The target was a DUF1697 domain-containing protein from a Pyrinomonadaceae bacterium, possibly a single domain of the full protein.

Target sequence: MSKSTKTLERKVESLLQETFGYRVATFIRSTSEVANIAEYKPFDDSELDADGNVLYIAFTADEPSTESKRMLLTFITEVDDFKVYGREVYWLSRKNISESKFSGAQLERILRMPATIRNANTVKRIAFKYALFADKNTSH

Starting nanobody: QVQLQESGGGLVQPGGSLRLSCAASGTDSEIYYMGWYRQAPGKERELVASIAYSGYKKYAESVEGRFTISRDNVKNTLYLQMNSLKPEDTAMYYCRDELYESWGQGTQVTVSS

Computed backbone of the complex, before any changes:
Amino acid sequence: MSKSTKTLERKVESLLQETFGYRVATFIRSTSEVANIAEYKPFDDSELDADGNVLYIAFTADEPSTESKRMLLTFITEVDDFKVYGREVYWLSRKNISESKFSGAQLERILRMPATIRNANTVKRIAFKYALFADKNTSH
Amino acid sequence: QVQLQESGGGLVQPGGSLRLSCAASGTDSEIYYMGWYRQAPGKERELVASIAYSGYKKYAESVEGRFTISRDNVKNTLYLQMNSLKPEDTAMYYCRDELYESWGQGTQVTVSS
């Protein structure tokens, strides 16, 4: 990673913090990546739309290892479900069944790397605001 | 590595039953998270049923109450019991190991009078 790439990462992080009150981890996602992540459906609509279900998205620097994926799959229950795709972990919590015993700290231990975890609705809001931001910049 | 072999498909009349099997073999044949998918002509492959390491099972709405997923961890075999079959169930059925993202070759199920 070049010095100019790291400088850009810091500028983007500062802008996101100022605009959304949200600190993005030190790892960059492009605007197209964020849009794709926001639109990706790791579970069926019946699950995503069910009352009491919450989808979390965990952002990591690298794709989780096969061993980390294997370990994560052993934590799938009727309450907590997981899908790994690319450099993201999608965590569905079915809170109407019971309180989850899983946590972000436990996810980081399984992955053996830091993770920034956000509600999927927050990620969609960021993707939408970034698209509006880009439209204003290109309409000049 | 895991190798998956489906069997048990065939031609059956509406209302009939079939039992599909998926034998897992190789050095990584232990069942952690597996599922059955199906693909009808001209349609995308869709999840039919899955079973997690904990024993938690999920079903597509279109098959719930009619299909039952199960496994035998001694034989490393995944099963799909299909009852009350309908013409709409006609498809190529595939098993998938979700950890290794491996597919079997598929077994055809045809429900026709």

The target site comprised a helical face (Thr66, Lys69, Arg70, Leu73, Thr74), the following loop (Ile76 to Glu78), strand residues including Asp81, Lys83 and Arg94, and a charged stretch from Tyr40 to Glu47.

All structures and binding changes here were computed, not measured in the lab. Each trial was compared with the parent, the best design up to that point. Numbering runs sequentially along each chain, without an antibody scheme, and changes were always in the binder.

## Trial 1: Position 56

Our calculations indicated that changing tyrosine 56 to leucine in CDR2, the second binding loop, disfavored complex formation. Neither the starting design nor this variant had a reliable placement on the target, so contacts could not explain the result.

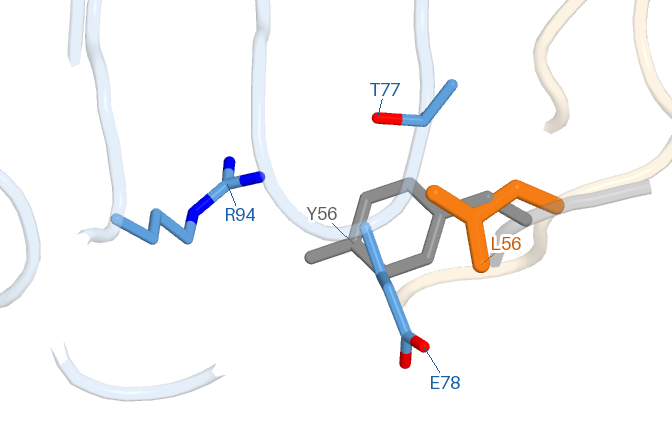
Tyrosine 56 to leucine near target Thr77, Glu78 and Arg94, with the old side chain gray, the new one orange and target residues blue. Dashes in these pictures mark polar contacts in a single prediction; the description keeps to bonds found in a majority of the models.

## Trial 2: Positions 33, 53 and 56

The predicted outcome of changing tyrosine 33 to asparagine in CDR1, with tyrosine 53 to phenylalanine and tyrosine 56 to arginine in CDR2, was a loss. The placement remained uncertain, and no single change could be blamed.

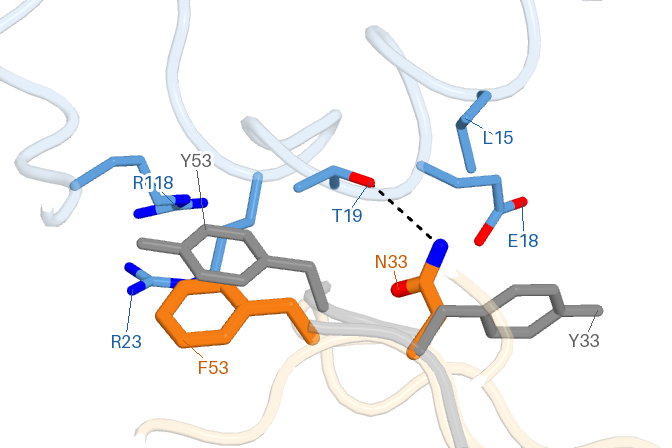
Tyrosine 53 to phenylalanine and tyrosine 33 to asparagine, with the old binder laid onto the new pose near target Leu15, Glu18 and Thr19.

## Trial 3: Positions 30, 32 and 99

With glutamate 30 to aspartate and tyrosine 32 to phenylalanine in CDR1, plus leucine 99 to phenylalanine in CDR3, the binder's predicted hold was weaker. Again there were no dependable contacts to interpret.

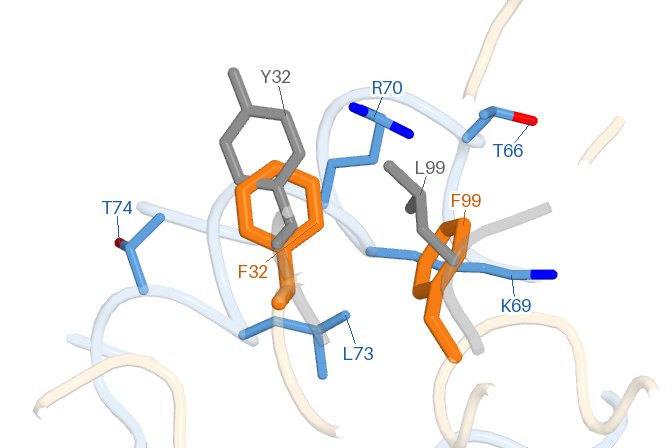
Leucine 99 to phenylalanine and tyrosine 32 to phenylalanine near target Lys69, Arg70 and Leu73.

## Trial 4: Position 32

Our calculations indicated that tyrosine 32 to valine favored complex formation. The binder now settled into a defined pose, with Val32 grazing target Arg70, Leu73 and Thr74. Such light contact suggested that removing the bulky ring mattered most, perhaps letting neighboring residues reach the helix. This variant became the parent.

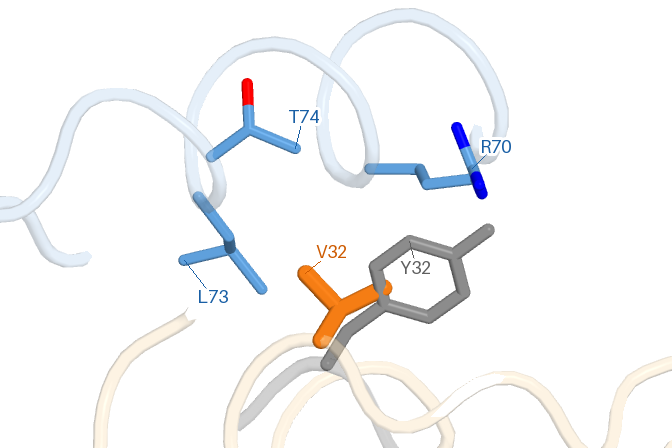
Tyrosine 32 to valine near target Arg70, Leu73 and Thr74.

## Trial 5: Position 56

The predicted outcome of tyrosine 56 to leucine on this parent was a large loss. Tyr56 had rested against target Thr77 and Glu78, whereas the variant had no reliable pose. This parent may have depended on tyrosine's broad ring or its hydroxyl.

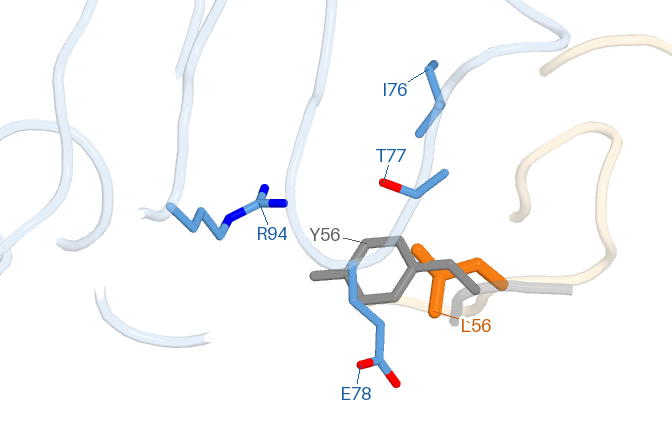
Tyrosine 56 to leucine near target Ile76, Thr77, Glu78 and Arg94.

## Trial 6: Position 56

In the tyrosine 56 to glutamine variant, the modelled hold was far weaker. Glutamine can form hydrogen bonds, but the pose became uncertain, suggesting that polarity alone could not replace the ring's packing on target Thr77 and Glu78.

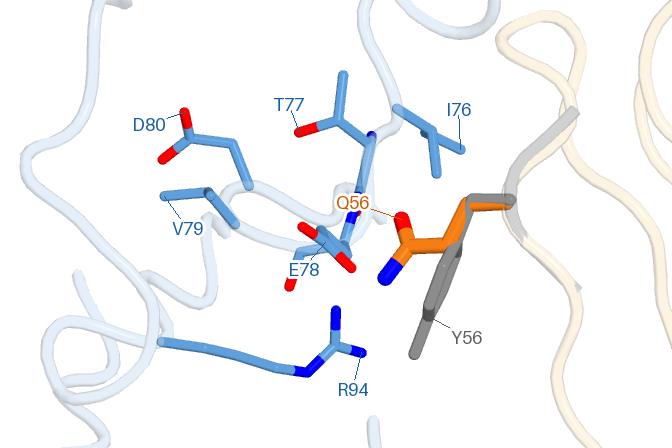
Tyrosine 56 to glutamine, laid onto the earlier pose near target Thr77, Glu78 and Arg94.

## Trial 7: Position 99

Our calculations indicated that leucine 99 to glutamine strongly disfavored complex formation. Leu99 had nestled against target Lys69, Arg70 and Leu73, and the variant lost its defined placement. Lysine and arginine have hydrocarbon stems, which together with Leu73 probably formed a nonpolar patch ill suited to an amide.

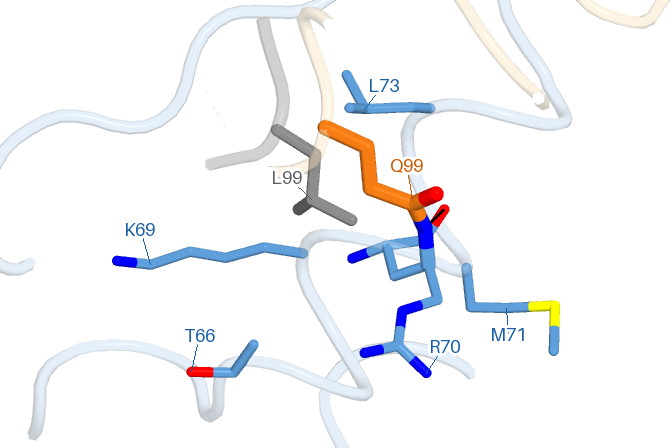
Leucine 99 to glutamine near target Lys69, Arg70 and Leu73.

## Trial 8: Position 32

The computed outcome of valine 32 to phenylalanine was a large loss. The light contact with target Arg70, Leu73 and Thr74 gave way to an uncertain pose. Since tyrosine had also left the binder unsettled, an aromatic ring was probably too bulky here.

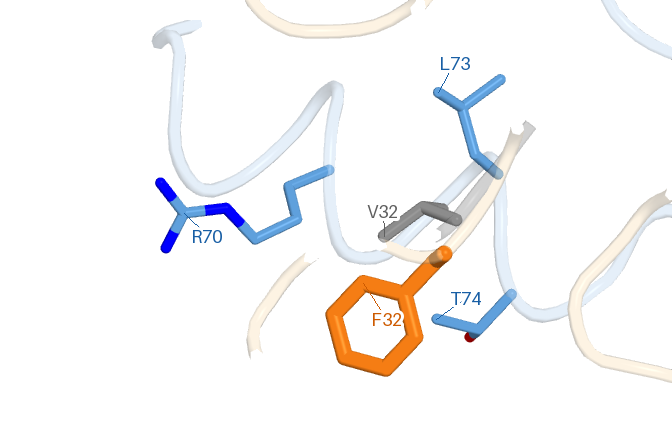
Valine 32 to phenylalanine near target Arg70, Leu73 and Thr74.

## Trial 9: Position 54

With serine 54 to alanine in CDR2, the predicted hold was weaker. Ser54 had hydrogen-bonded to the backbone of target Ile76. Alanine lacks the hydroxyl, which may explain why the variant had no dependable pose.

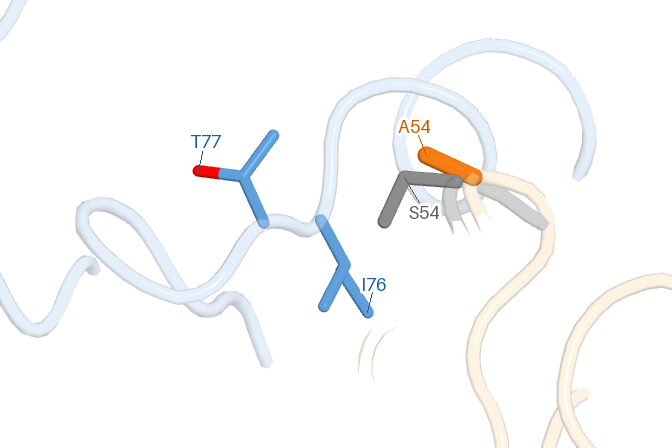
Serine 54 to alanine near target Ile76 and Thr77.

## Trial 10: Position 56

Our calculations indicated that tyrosine 56 to isoleucine strongly disfavored complex formation. As with leucine, the placement became unreliable, suggesting that a branched hydrocarbon could not reproduce tyrosine's contact with target Thr77 and Glu78 in this parent.

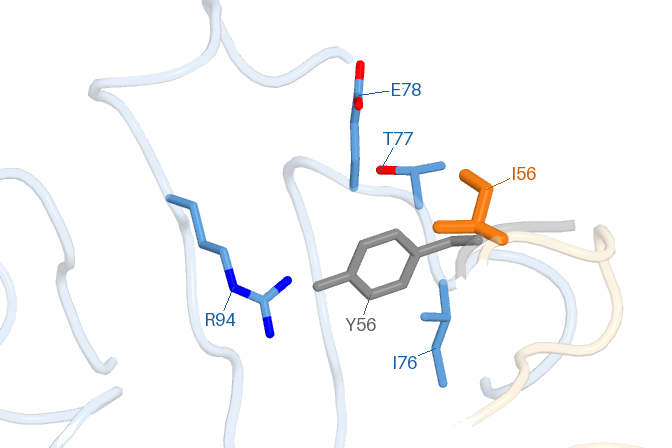
Tyrosine 56 to isoleucine near target Thr77, Glu78 and Arg94.

## Trial 11: Positions 53, 54 and 100

The predicted outcome of tyrosine 53 to glutamine, serine 54 to valine and, in CDR3, tyrosine 100 to histidine was a large loss. In the parent, Tyr53 lay against target Thr74, Ser54 bonded to Ile76, and Tyr100 brushed Thr66. The variant had no settled pose, and the changes' effects could not be separated.

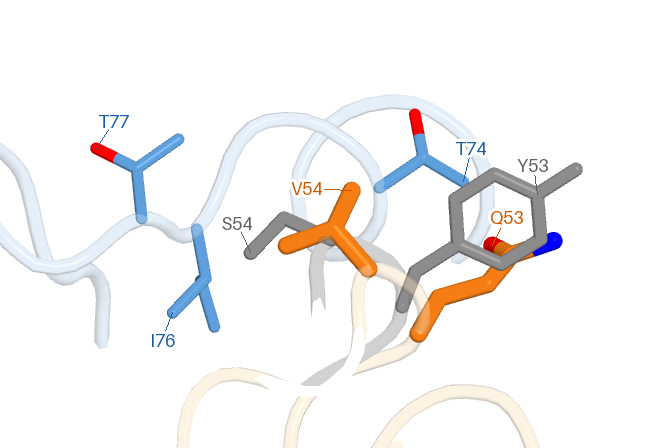
Serine 54 to valine and tyrosine 53 to glutamine near target Thr74, Ile76 and Thr77.

## Trial 12: Positions 33, 56 and 99

With tyrosine 33 to isoleucine, tyrosine 56 to phenylalanine and leucine 99 to tyrosine, the modelled hold was far weaker. Tyr33 had packed against target Leu73 and Ile76, Tyr56 against the loop and Leu99 against the helix. Any of these reshaped contacts could have unsettled the pose.

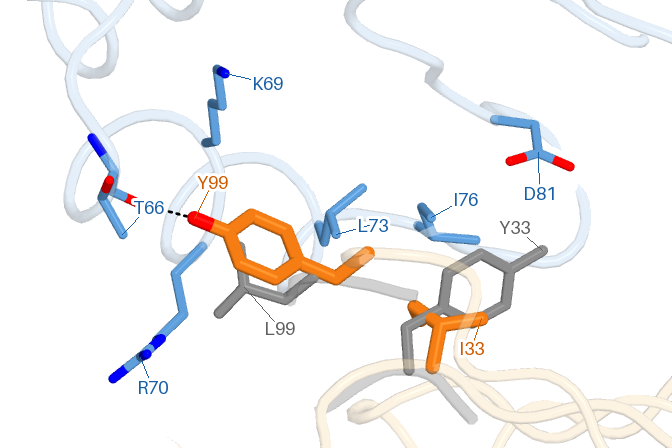
Leucine 99 to tyrosine and tyrosine 33 to isoleucine near target Arg70, Leu73, Ile76 and Asp81.

## Trial 13: Position 33

Our calculations indicated that tyrosine 33 to lysine favored complex formation. Lys33 gave up tyrosine's contact with target Leu73, kept that with Ile76, and formed a salt bridge to Asp81. Lysine probably suited this spot because its stem could lie on a nonpolar residue while its charged tip reached an acid.

Meanwhile, binder Lys58 lost its own bridge to Asp81 and rested against target Glu47. The variant, carrying Val32 and Lys33, became the parent.

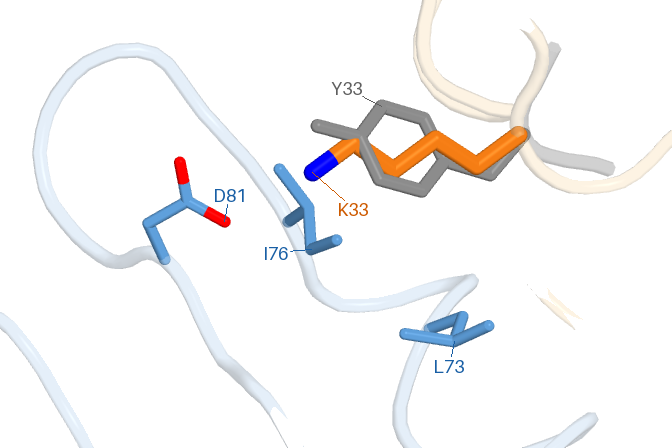
Tyrosine 33 to lysine near target Leu73, Ile76 and Asp81.

## Trial 14: Position 56

The predicted outcome of tyrosine 56 to lysine was a large loss. Tyr56's packing on target Thr77 and Glu78 gave way to an uncertain placement. Although Glu78 offered an opposite charge, a flexible lysine apparently could not substitute for that packing.

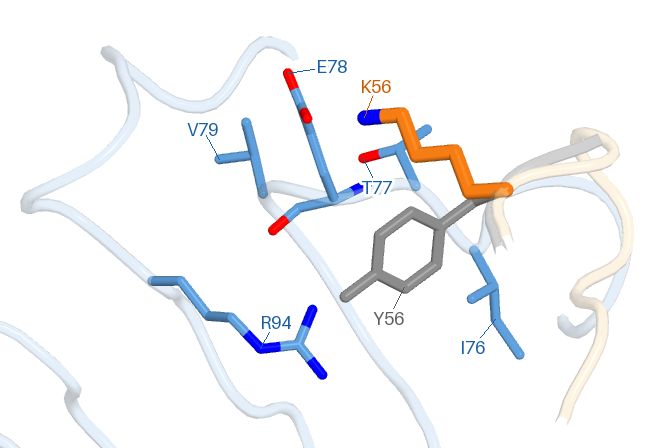
Tyrosine 56 to lysine, laid onto the earlier pose near target Thr77, Glu78 and Arg94.

## Trial 15: Position 54

In the serine 54 to asparagine variant, the computed hold was far weaker, with no reliable pose. Asparagine can donate hydrogen bonds, but its larger amide may not have fitted where serine met the backbone of target Ile76.

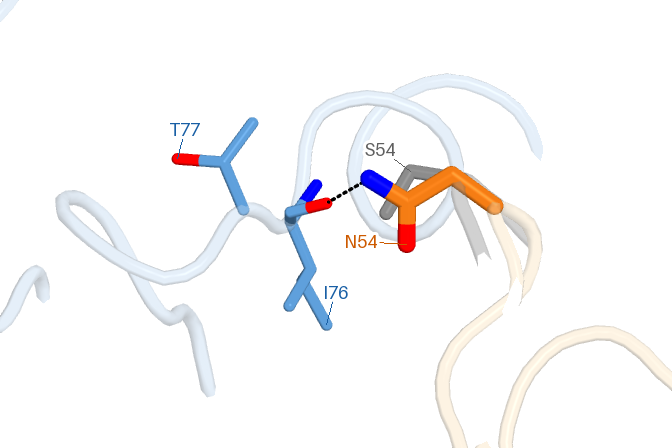
Serine 54 to asparagine near target Ile76 and Thr77.

## Trial 16: Positions 56, 98 and 101

Our calculations indicated that tyrosine 56 to leucine, with glutamate 98 to aspartate and glutamate 101 to asparagine in CDR3, strongly favored complex formation. Leu56 preserved the packing on target Thr77 and Glu78. Neither glutamate had made a stable contact, but Asp98 now lay against target Lys83, while Asn101 hydrogen-bonded to the Val84 backbone and packed against Tyr85.

Elsewhere, binder Leu47 gained a backbone hydrogen bond to target Asp44, binder Lys58 moved from Glu47 to Arg94, and the Ser54 bond disappeared.

The shorter CDR3 side chains may have fitted the strand better, but no change could be credited alone. Leu56 had lowered predicted binding in earlier parents, so its effect may have depended on its neighbors. All three changes passed into the new parent.

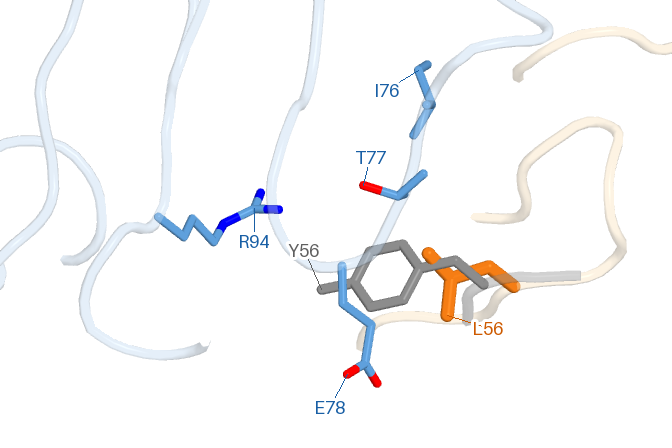
Tyrosine 56 to leucine near target Ile76, Thr77, Glu78 and Arg94.

## Trial 17: Position 99

The predicted outcome of leucine 99 to isoleucine was a large loss. Ile99 still packed against target Lys69, Arg70 and Leu73 but no longer reached Thr66. Isoleucine branches closer to the backbone, so shape probably mattered as well as nonpolar character. The parent was kept.

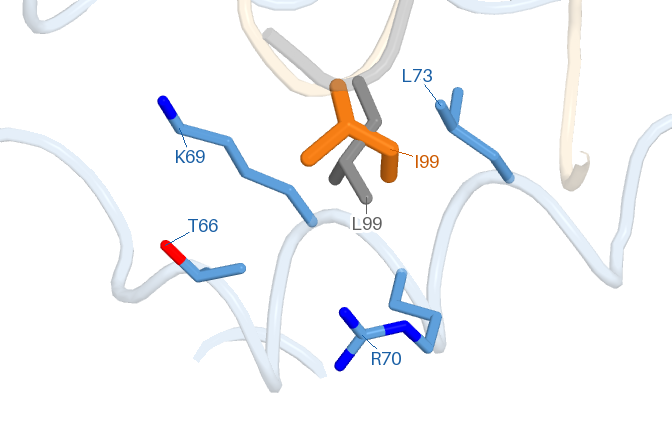
Leucine 99 to isoleucine near target Thr66, Lys69, Arg70 and Leu73.

## What the target wanted

The best design came from trial 16, carrying Val32, Lys33, Leu56, Asp98 and Asn101. It had a confidently modelled interface and far better predicted binding than the start.

Final sequence: QVQLQESGGGLVQPGGSLRLSCAASGTDSEIVKMGWYRQAPGKERELVASIAYSGLKKYAESVEGRFTISRDNVKNTLYLQMNSLKPEDTAMYYCRDDLYNSWGQGTQVTVSS

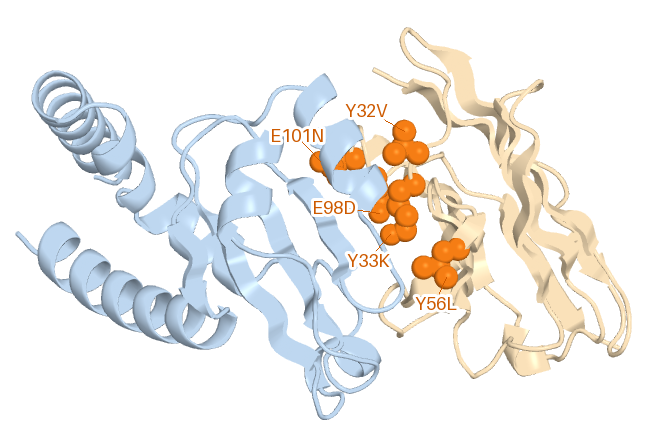
The final complex, with the target pale blue, the binder pale orange and side chains that differ from the start as orange spheres.

Against the target helix, the predictions favored leucine at binder position 99 and a small nonpolar valine at 32. Binder Asp28 and Glu30 also formed salt bridges with target Arg70, though neither was tested alone. At 33, lysine was favored, spanning target Ile76 and Asp81.

Along the target loop, position 56 supplied packing through tyrosine or, alongside Asp98 and Asn101, leucine. Those short polar CDR3 residues met the strand from Lys83 to Tyr85. Serine remained preferred at 54, even though its hydrogen bond did not persist.

The predictions argued against aromatic rings at 32, glutamine or isoleucine at 99, alanine or asparagine at 54, and replacing Tyr56 on its own.